A serine in an Asp-Ser-Leu motif, the point at which acyl carrier proteins bear their phosphopantetheine arm, was the landmark of the site studied here. The target was the mitochondrial acyl carrier protein of Dictyostelia, and the binder was a nanobody. All structures and binding outcomes were predicted by computer, and none was measured.

Target sequence: MIRNTFKLVSNIAVRPAFSSTFVRQPIVASSMMVRNYGSISEKEITDRVIGVVSQYDKVSGKTVTPTTTFKELGLDSLDSADILVAVEEEFGIEIPDEEADKITSCAETISYLRKTPTAK

Starting nanobody: QVQLQESGGGLVQPGGSLRLSCAASGFTVSDYAMSWVRQAPGEGREWVSYIRPRGGTTYYADSVKGRFTIARDNVKNTLYLLMDSLKSDDTAVYYCARSKSRRGRRSFRENVAVWGQGTQVTVSS

Predicted starting complex, target first:
Amino acid sequence: MIRNTFKLVSNIAVRPAFSSTFVRQPIVASSMMVRNYGSISEKEITDRVIGVVSQYDKVSGKTVTPTTTFKELGLDSLDSADILVAVEEEFGIEIPDEEADKITSCAETISYLRKTPTAK
Amino acid sequence: QVQLQESGGGLVQPGGSLRLSCAASGFTVSDYAMSWVRQAPGEGREWVSYIRPRGGTTYYADSVKGRFTIARDNVKNTLYLLMDSLKSDDTAVYYCARSKSRRGRRSFRENVAVWGQGTQVTVSS
């Protein structure tokens, strides 16, 4: 009995992997289902961003590249906000206001999305 | 019943100011993206200002930036457009618009669910 208890105490199997328990971690790890959704490649992100920007009415007929700025496309801040709302829809995310204020180009949009694990 | 009612339009001299109001009923204005849109005679619709839900980051068309201010009064459940330094080019019917969803997942121009009846602004030259 006591020996078995010690072995039970060594429920090292619980060794929670360590670490994890808190799961804390594990609960956080469940949240990590994001990996399945956030594994899109930089090329796919780039292509989809260019697609969204190119479909914008005021951009029609203009060349859009991964480094094109919204200003180069003749877009004002209202147009940029509108495009970023369309990007949110395309990737199934919500861009916080303070991040949206910093985004003024395709490159910055792509950079944000690369760092966003919930992007689909 | 979701409704938007604009008021405060009128005739004003160039360089003058107006304050447009958009009283909302049937929903809370802070829960939705809201816009001011204008239409001059014979022209298409022009979005002039947009405000995000809640904290309310604001955006403006270049044609009005620095002259117009969009604001929200959550106590009165009312959206405002303060227009300063008015020009003849600002003559239009001004509409208040609400998004289809609380988060505005589509572009806000494609995501309008409710329009007001409009209020006429005329800037005499």

Residues were numbered sequentially along each chain rather than by an antibody scheme. The target's landmark, Ser77, began a helix in which the nonpolar Leu78, Ala81 and Val85 lay among acidic residues. Each mutant was built on the incumbent, the best nanobody so far.

The first mutant changed arginine 103 to glutamate and serine 107 to asparagine, both in CDR3. Arg103 had no steady partner, whereas Ser107 hydrogen-bonded to the target's Asp82. Benchmarked against the incumbent, the mutant ranked lower for predicted binding. It could not be placed reliably, but a new carboxylate may have been repelled by the acidic surface, or asparagine may have crowded Asp82.

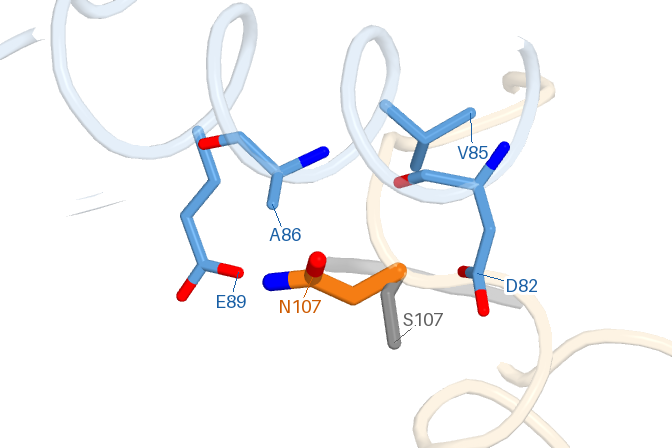
Serine 107 to asparagine, overlaid on the earlier pose, with the old side chain gray, the new one orange and target residues Asp82, Val85, Ala86 and Glu89 blue. These views use one predicted model apiece and draw its polar contacts as dashes; some don't hold up in repeat predictions, and the text doesn't count them.

Arginine 106 to lysine was combined with phenylalanine 108 to serine. In CDR3, the backbone of Arg106 bonded to the target's Glu89, while Phe108 rested on Leu78, Ala81 and Asp82. The predicted interaction suffered. No dependable pose emerged, plausibly because a small, polar serine could not cover the nonpolar patch beneath the ring.

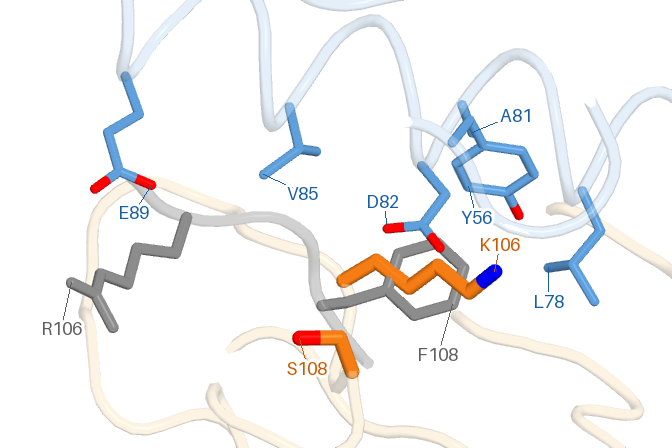
Arginine 106 to lysine and phenylalanine 108 to serine, overlaid on the earlier pose beside target Leu78, Ala81, Asp82 and Glu89.

Arginine 106 to lysine was then paired with phenylalanine 108 to methionine, replacing the ring over that same patch with a flexible, nonpolar chain. Relative to the incumbent, the nanobody was predicted to be a poorer binder, and its placement was uncertain. Hydrophobicity alone may not have substituted for the ring, although the shared lysine could have contributed to both losses.

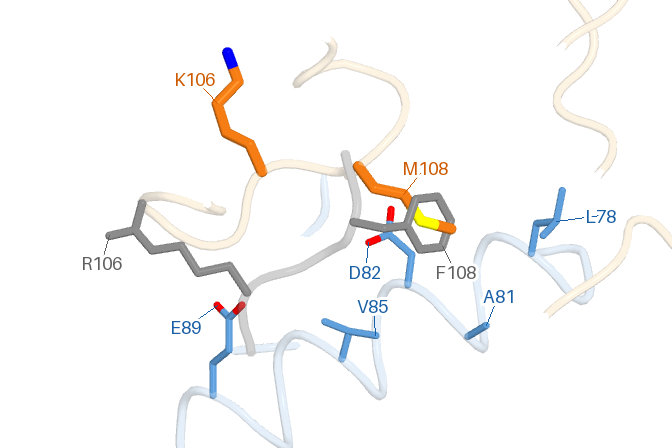
Phenylalanine 108 to methionine and arginine 106 to lysine, with target Leu78, Ala81, Asp82 and Glu89.

Another CDR3 mutant carried serine 107 to aspartate and arginine 109 to tyrosine. Ser107 bonded to the target's Asp82, and Arg109 formed salt bridges with Asp79 and Asp82 and a hydrogen bond to Tyr56. When assessed, it underperformed the incumbent in modelled binding. Its contacts were unresolved, but adding an acid and removing a base beside these aspartates probably turned attraction into repulsion.

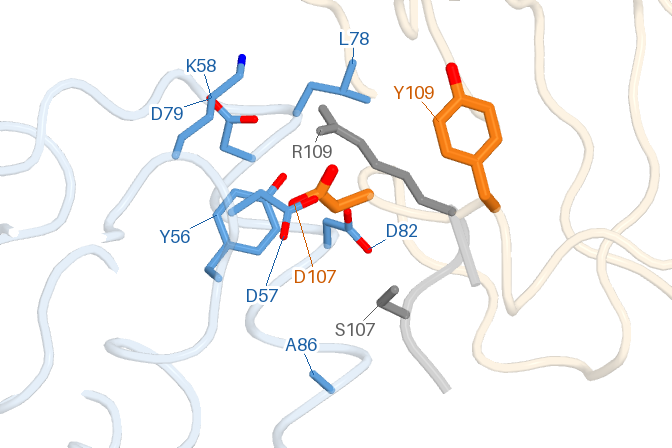
Arginine 109 to tyrosine and serine 107 to aspartate, overlaid on the earlier pose near target Tyr56, Asp79 and Asp82.

Tyrosine 59 to leucine, in CDR2, came with phenylalanine 108 to tyrosine. Both original rings lay against the target's Leu78 and Ala81. The binder with these mutations was predicted to fall short of the incumbent and had no reliable pose. Leucine may have covered less of the patch, or the added hydroxyl may have been costly to bury.

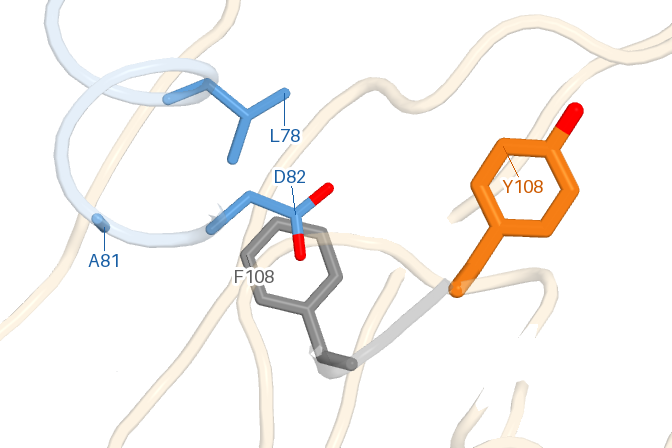
Phenylalanine 108 to tyrosine, overlaid on the earlier pose against target Leu78, Ala81 and Asp82.

The starting design, still the incumbent, next received threonine 57 to serine in CDR2 and arginine 102 to alanine in CDR3. Thr57 hydrogen-bonded to the target's Asp97, while Arg102 made no lasting contact. This mutant ranked higher for predicted binding, and both mutations were carried forward. Ser57 held Asp97 through a backbone hydrogen bond and, like the binder's Tyr59, gained a bond to the target's Asp101; Ala102 only grazed Glu89. Engaging Asp101 may have explained the gain, though neither mutation was tested alone.

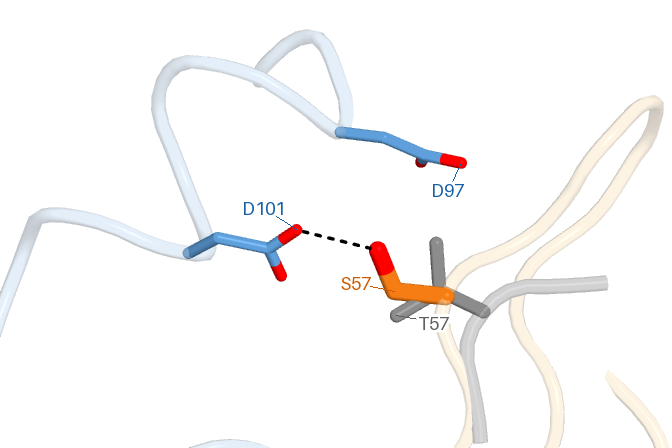
Threonine 57 to serine, with target Asp97 and Asp101.

Arginine 52 to lysine, in CDR2, was tried with arginine 106 to histidine. Arg52 formed salt bridges with the target's Glu88 and Asp97 and bonded to the Ile95 backbone, whereas Arg106 now merely brushed Val85, Ala86 and Glu89. The modelled interaction weakened. Lys52 scarcely reached Ile95 and Asp97, His106 skimmed Val85, and the binder's Gly56 and Ser57 lost their backbone bonds to Asp97. Charge alone seemed insufficient at position 52, where arginine's broad guanidinium could span several acceptors.

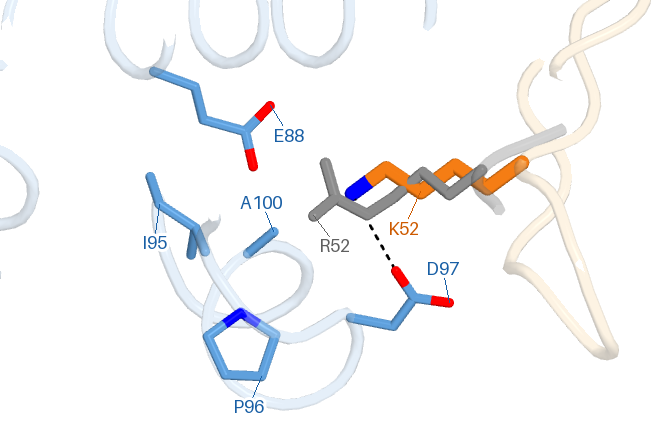
Arginine 52 to lysine, with target Glu88, Ile95 and Asp97.

Arginine 52 to glycine and serine 107 to alanine altered, respectively, the residue spanning the target's Glu88 and Asp97 and the one bonded to Asp82. Together they made the nanobody a far poorer predicted binder than the incumbent. No credible complex was obtained, perhaps because CDR2 and CDR3 lost polar anchors simultaneously.

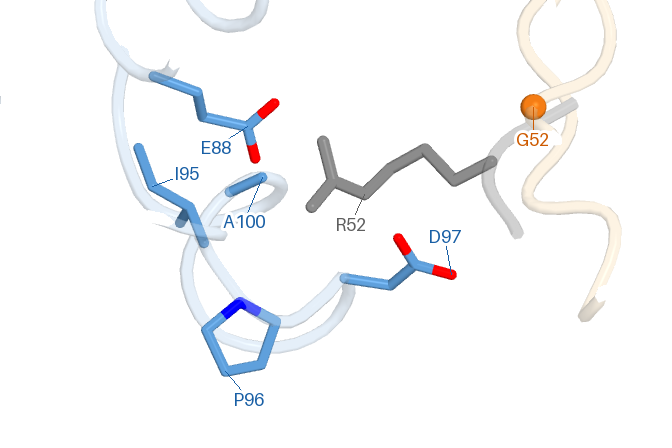
Arginine 52 to glycine, with target Glu88, Ile95 and Asp97.

Serine 107 to alanine was also combined with alanine 102 to arginine, a reversion at a position lightly touching the target's Glu89. On assessment, predicted binding fell far below the incumbent's, and the pose was indeterminate. Because the starting design had docked with Arg102, the likelier cause was removal of the serine hydroxyl that bonded to the target's Asp82.

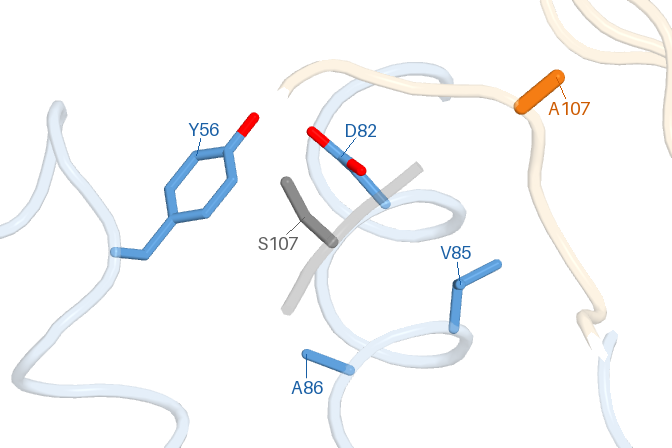
Serine 107 to alanine, overlaid on the earlier pose near target Asp82, Val85 and Ala86.

Arginine 52 to isoleucine accompanied arginine 105 to threonine. Arg52 engaged the target's Glu88, Ile95 and Asp97, while Arg105, in CDR3, only just met Glu89. This binder was predicted to underperform the incumbent by a wide margin. It could not be positioned with confidence, consistent with a nonpolar side chain leaving those carboxylates without a partner.

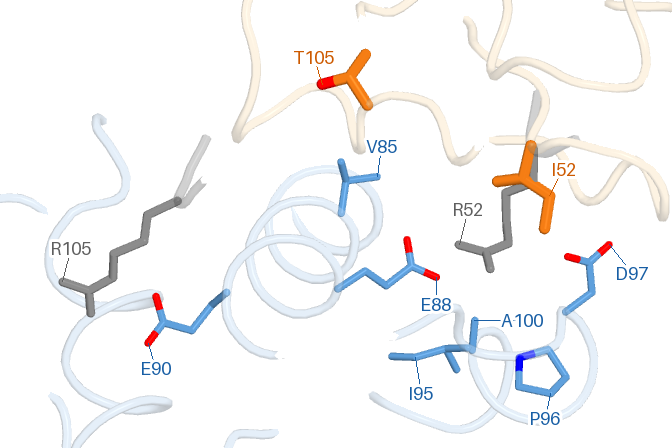
Arginine 52 to isoleucine and arginine 105 to threonine, overlaid on the earlier pose near target Glu88, Glu90, Ile95 and Asp97.

Serine 57 to asparagine was introduced with lysine 100 to serine. Ser57 bonded to the target's Asp97 and Asp101, and Lys100, in CDR3, had no stable contact. Benchmarked against the incumbent, the mutant ranked far higher for predicted binding and replaced it. Asn57 bonded to the Asp97 backbone and to Asp101, while Ser100 remained unengaged. Elsewhere, the binder's Arg106 settled against the target's Ala86 and Glu90, forming a salt bridge with the latter, and Tyr59 lost its bond to Asp101. The longer amide may have fitted better, or Ser100 may have let CDR3 rearrange; their contributions could not be separated.

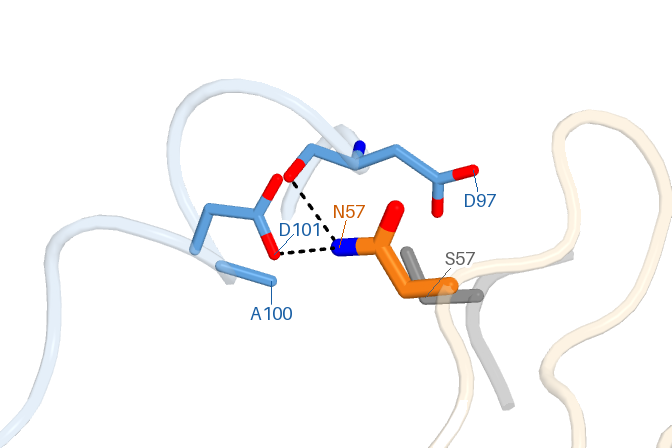
Serine 57 to asparagine, with target Asp97, Ala100 and Asp101.

Glycine 104 to arginine and arginine 109 to lysine followed, both in CDR3. The Gly104 backbone bonded to the target's Glu89, and Arg109 paired with Asp79 and Asp82. The predicted interaction suffered greatly. Arg104 kept the backbone bond, and Lys109 still touched Asp82 but retained only the Asp79 salt bridge; the binder's Arg106 lost its packing against Ala86 and Glu90. Lysine may have been unable to bridge both acids, or the loop may have needed glycine's flexibility.

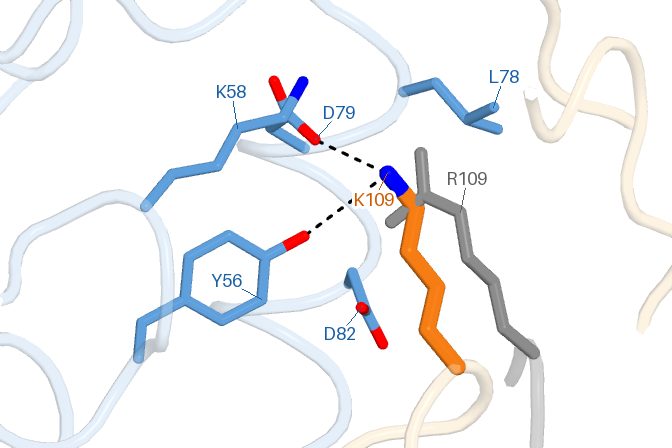
Arginine 109 to lysine, with target Tyr56, Lys58, Asp79 and Asp82.

Arginine 103 to tyrosine was paired with arginine 105 to lysine. Arg103 by now formed a salt bridge with the target's Glu89, while Arg105 brushed Val85 and Glu89. Relative to the incumbent, this was a much poorer binder in the prediction. The pose shifted, Tyr103 made only glancing contact and Lys105 none that persisted, and the binder's Asp62 and Gly104 lost backbone bonds to Asp76 and Glu89, respectively. The salt bridge may therefore have helped hold the nanobody in register.

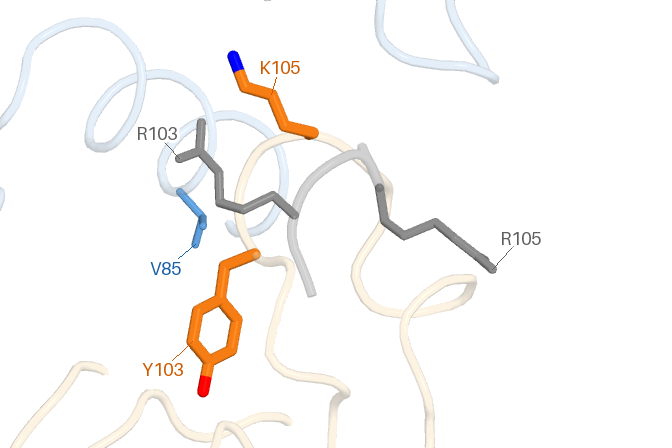
Arginine 103 to tyrosine and arginine 105 to lysine near target Val85, with the old binder overlaid on the new pose.

Glycine 55 to isoleucine, in CDR2, was joined by serine 107 to valine. The Gly55 backbone bonded to the target's Asp97, and Ser107 to Asp82. When assessed, the mutant fell far behind the incumbent in computed binding and gave no trustworthy pose. Branched side chains may have strained the CDR2 turn or crowded Asp82, to which valine could offer no hydroxyl.

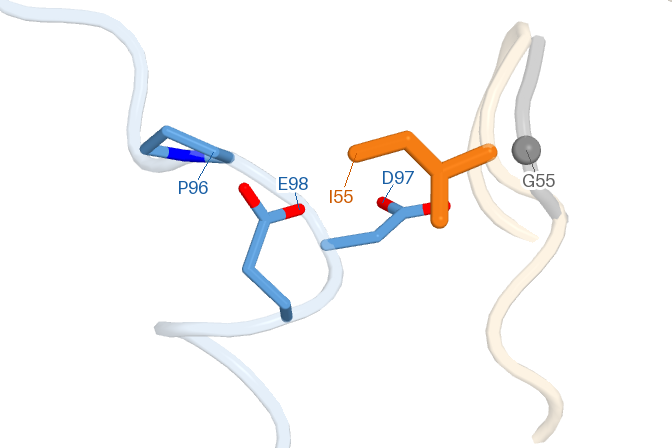
Glycine 55 to isoleucine, overlaid on the earlier pose beside target Pro96, Asp97 and Glu98.

Arginine 52 to glycine recurred alongside asparagine 57 to threonine. Both original residues held the target's Asp97, with Arg52 also reaching Glu88 and Asn57 reaching Asp101. The resulting binder was predicted to underperform the incumbent severely. In a displaced pose, Gly52 grazed the target's Val85, Thr57 bonded to Glu88, and backbone bonds to Ser77, Glu89 and Asp97 disappeared. Since threonine had been tolerated in the starting design, the missing arginine probably mattered more.

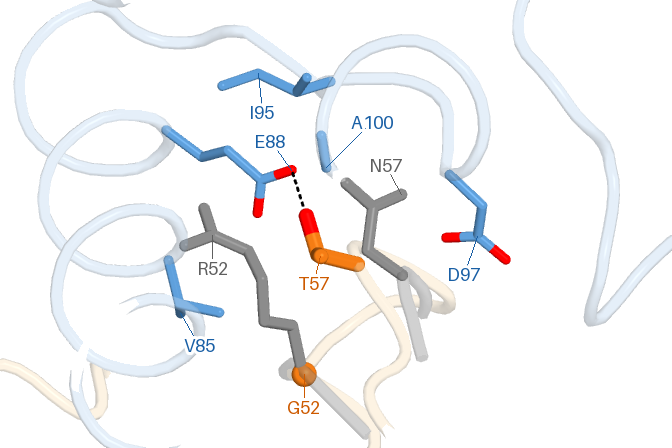
Asparagine 57 to threonine and arginine 52 to glycine near target Val85, Glu88 and Asp97, with the old binder overlaid on the new pose.

Tyrosine 50 to isoleucine, in CDR2, was combined with serine 107 to phenylalanine. Tyr50 leaned on the target's Ala81, and Ser107 bonded to Asp82. Against the incumbent, the mutant ranked far lower for predicted binding. Its contacts could not be established, but a phenyl ring was probably too large for the serine's place, and isoleucine may have fallen short of Ala81.

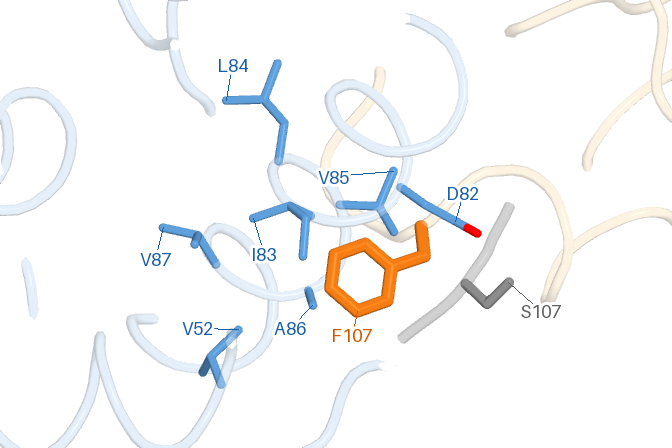
Serine 107 to phenylalanine, overlaid on the earlier pose among target Asp82, Ile83, Val85 and Ala86.

The best design overall thus carried threonine 57 to asparagine (by way of serine), lysine 100 to serine and arginine 102 to alanine. It ranked far above the start for predicted binding, with a confidently modelled interface.

Final nanobody: QVQLQESGGGLVQPGGSLRLSCAASGFTVSDYAMSWVRQAPGEGREWVSYIRPRGGNTYYADSVKGRFTIARDNVKNTLYLLMDSLKSDDTAVYYCARSSSARGRRSFRENVAVWGQGTQVTVSS

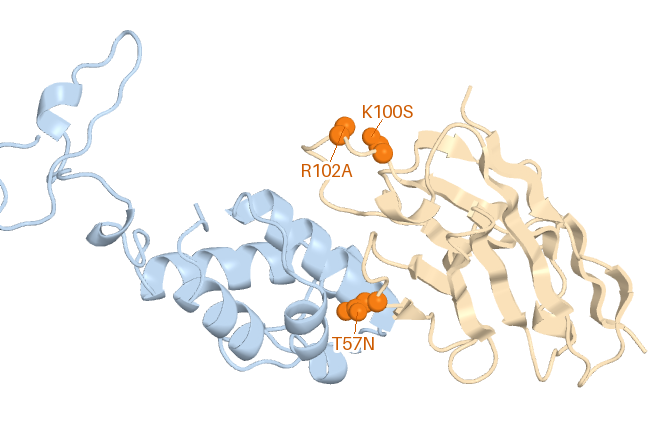
The whole final complex, with the target pale blue, the binder pale orange and the side chains that differ from the start as orange spheres.

Taken together, the predictions favored a binder that met the target's acids with well-placed arginines: Arg52 at Glu88 and Asp97, Arg109 at Asp79 and Asp82, Arg103 at Glu89 and Arg106 at Glu90. Positive charge without a partner, at binder positions 100 and 102, appeared dispensable. Aromatic side chains at binder positions 50, 59 and 108 covered the nonpolar patch around the target's Leu78, Ala81 and Val85. Compact polar residues completed the fit, with Ser107 facing the target's Asp82 and Asn57 facing Asp97 and Asp101, while the binder's glycines 55, 56 and 104 supplied backbone hydrogen bonds.

Because mutations came in pairs, these preferences remained inferences, best supported at binder positions 52 and 107, where every replacement accompanied a loss. The predictions argued against exchanging the bridging arginines, even for lysine, against adding acids to CDR3 or bulk at the contacting glycines, and against disturbing the aromatic cover or the small hydroxyl-bearing side chain at position 107.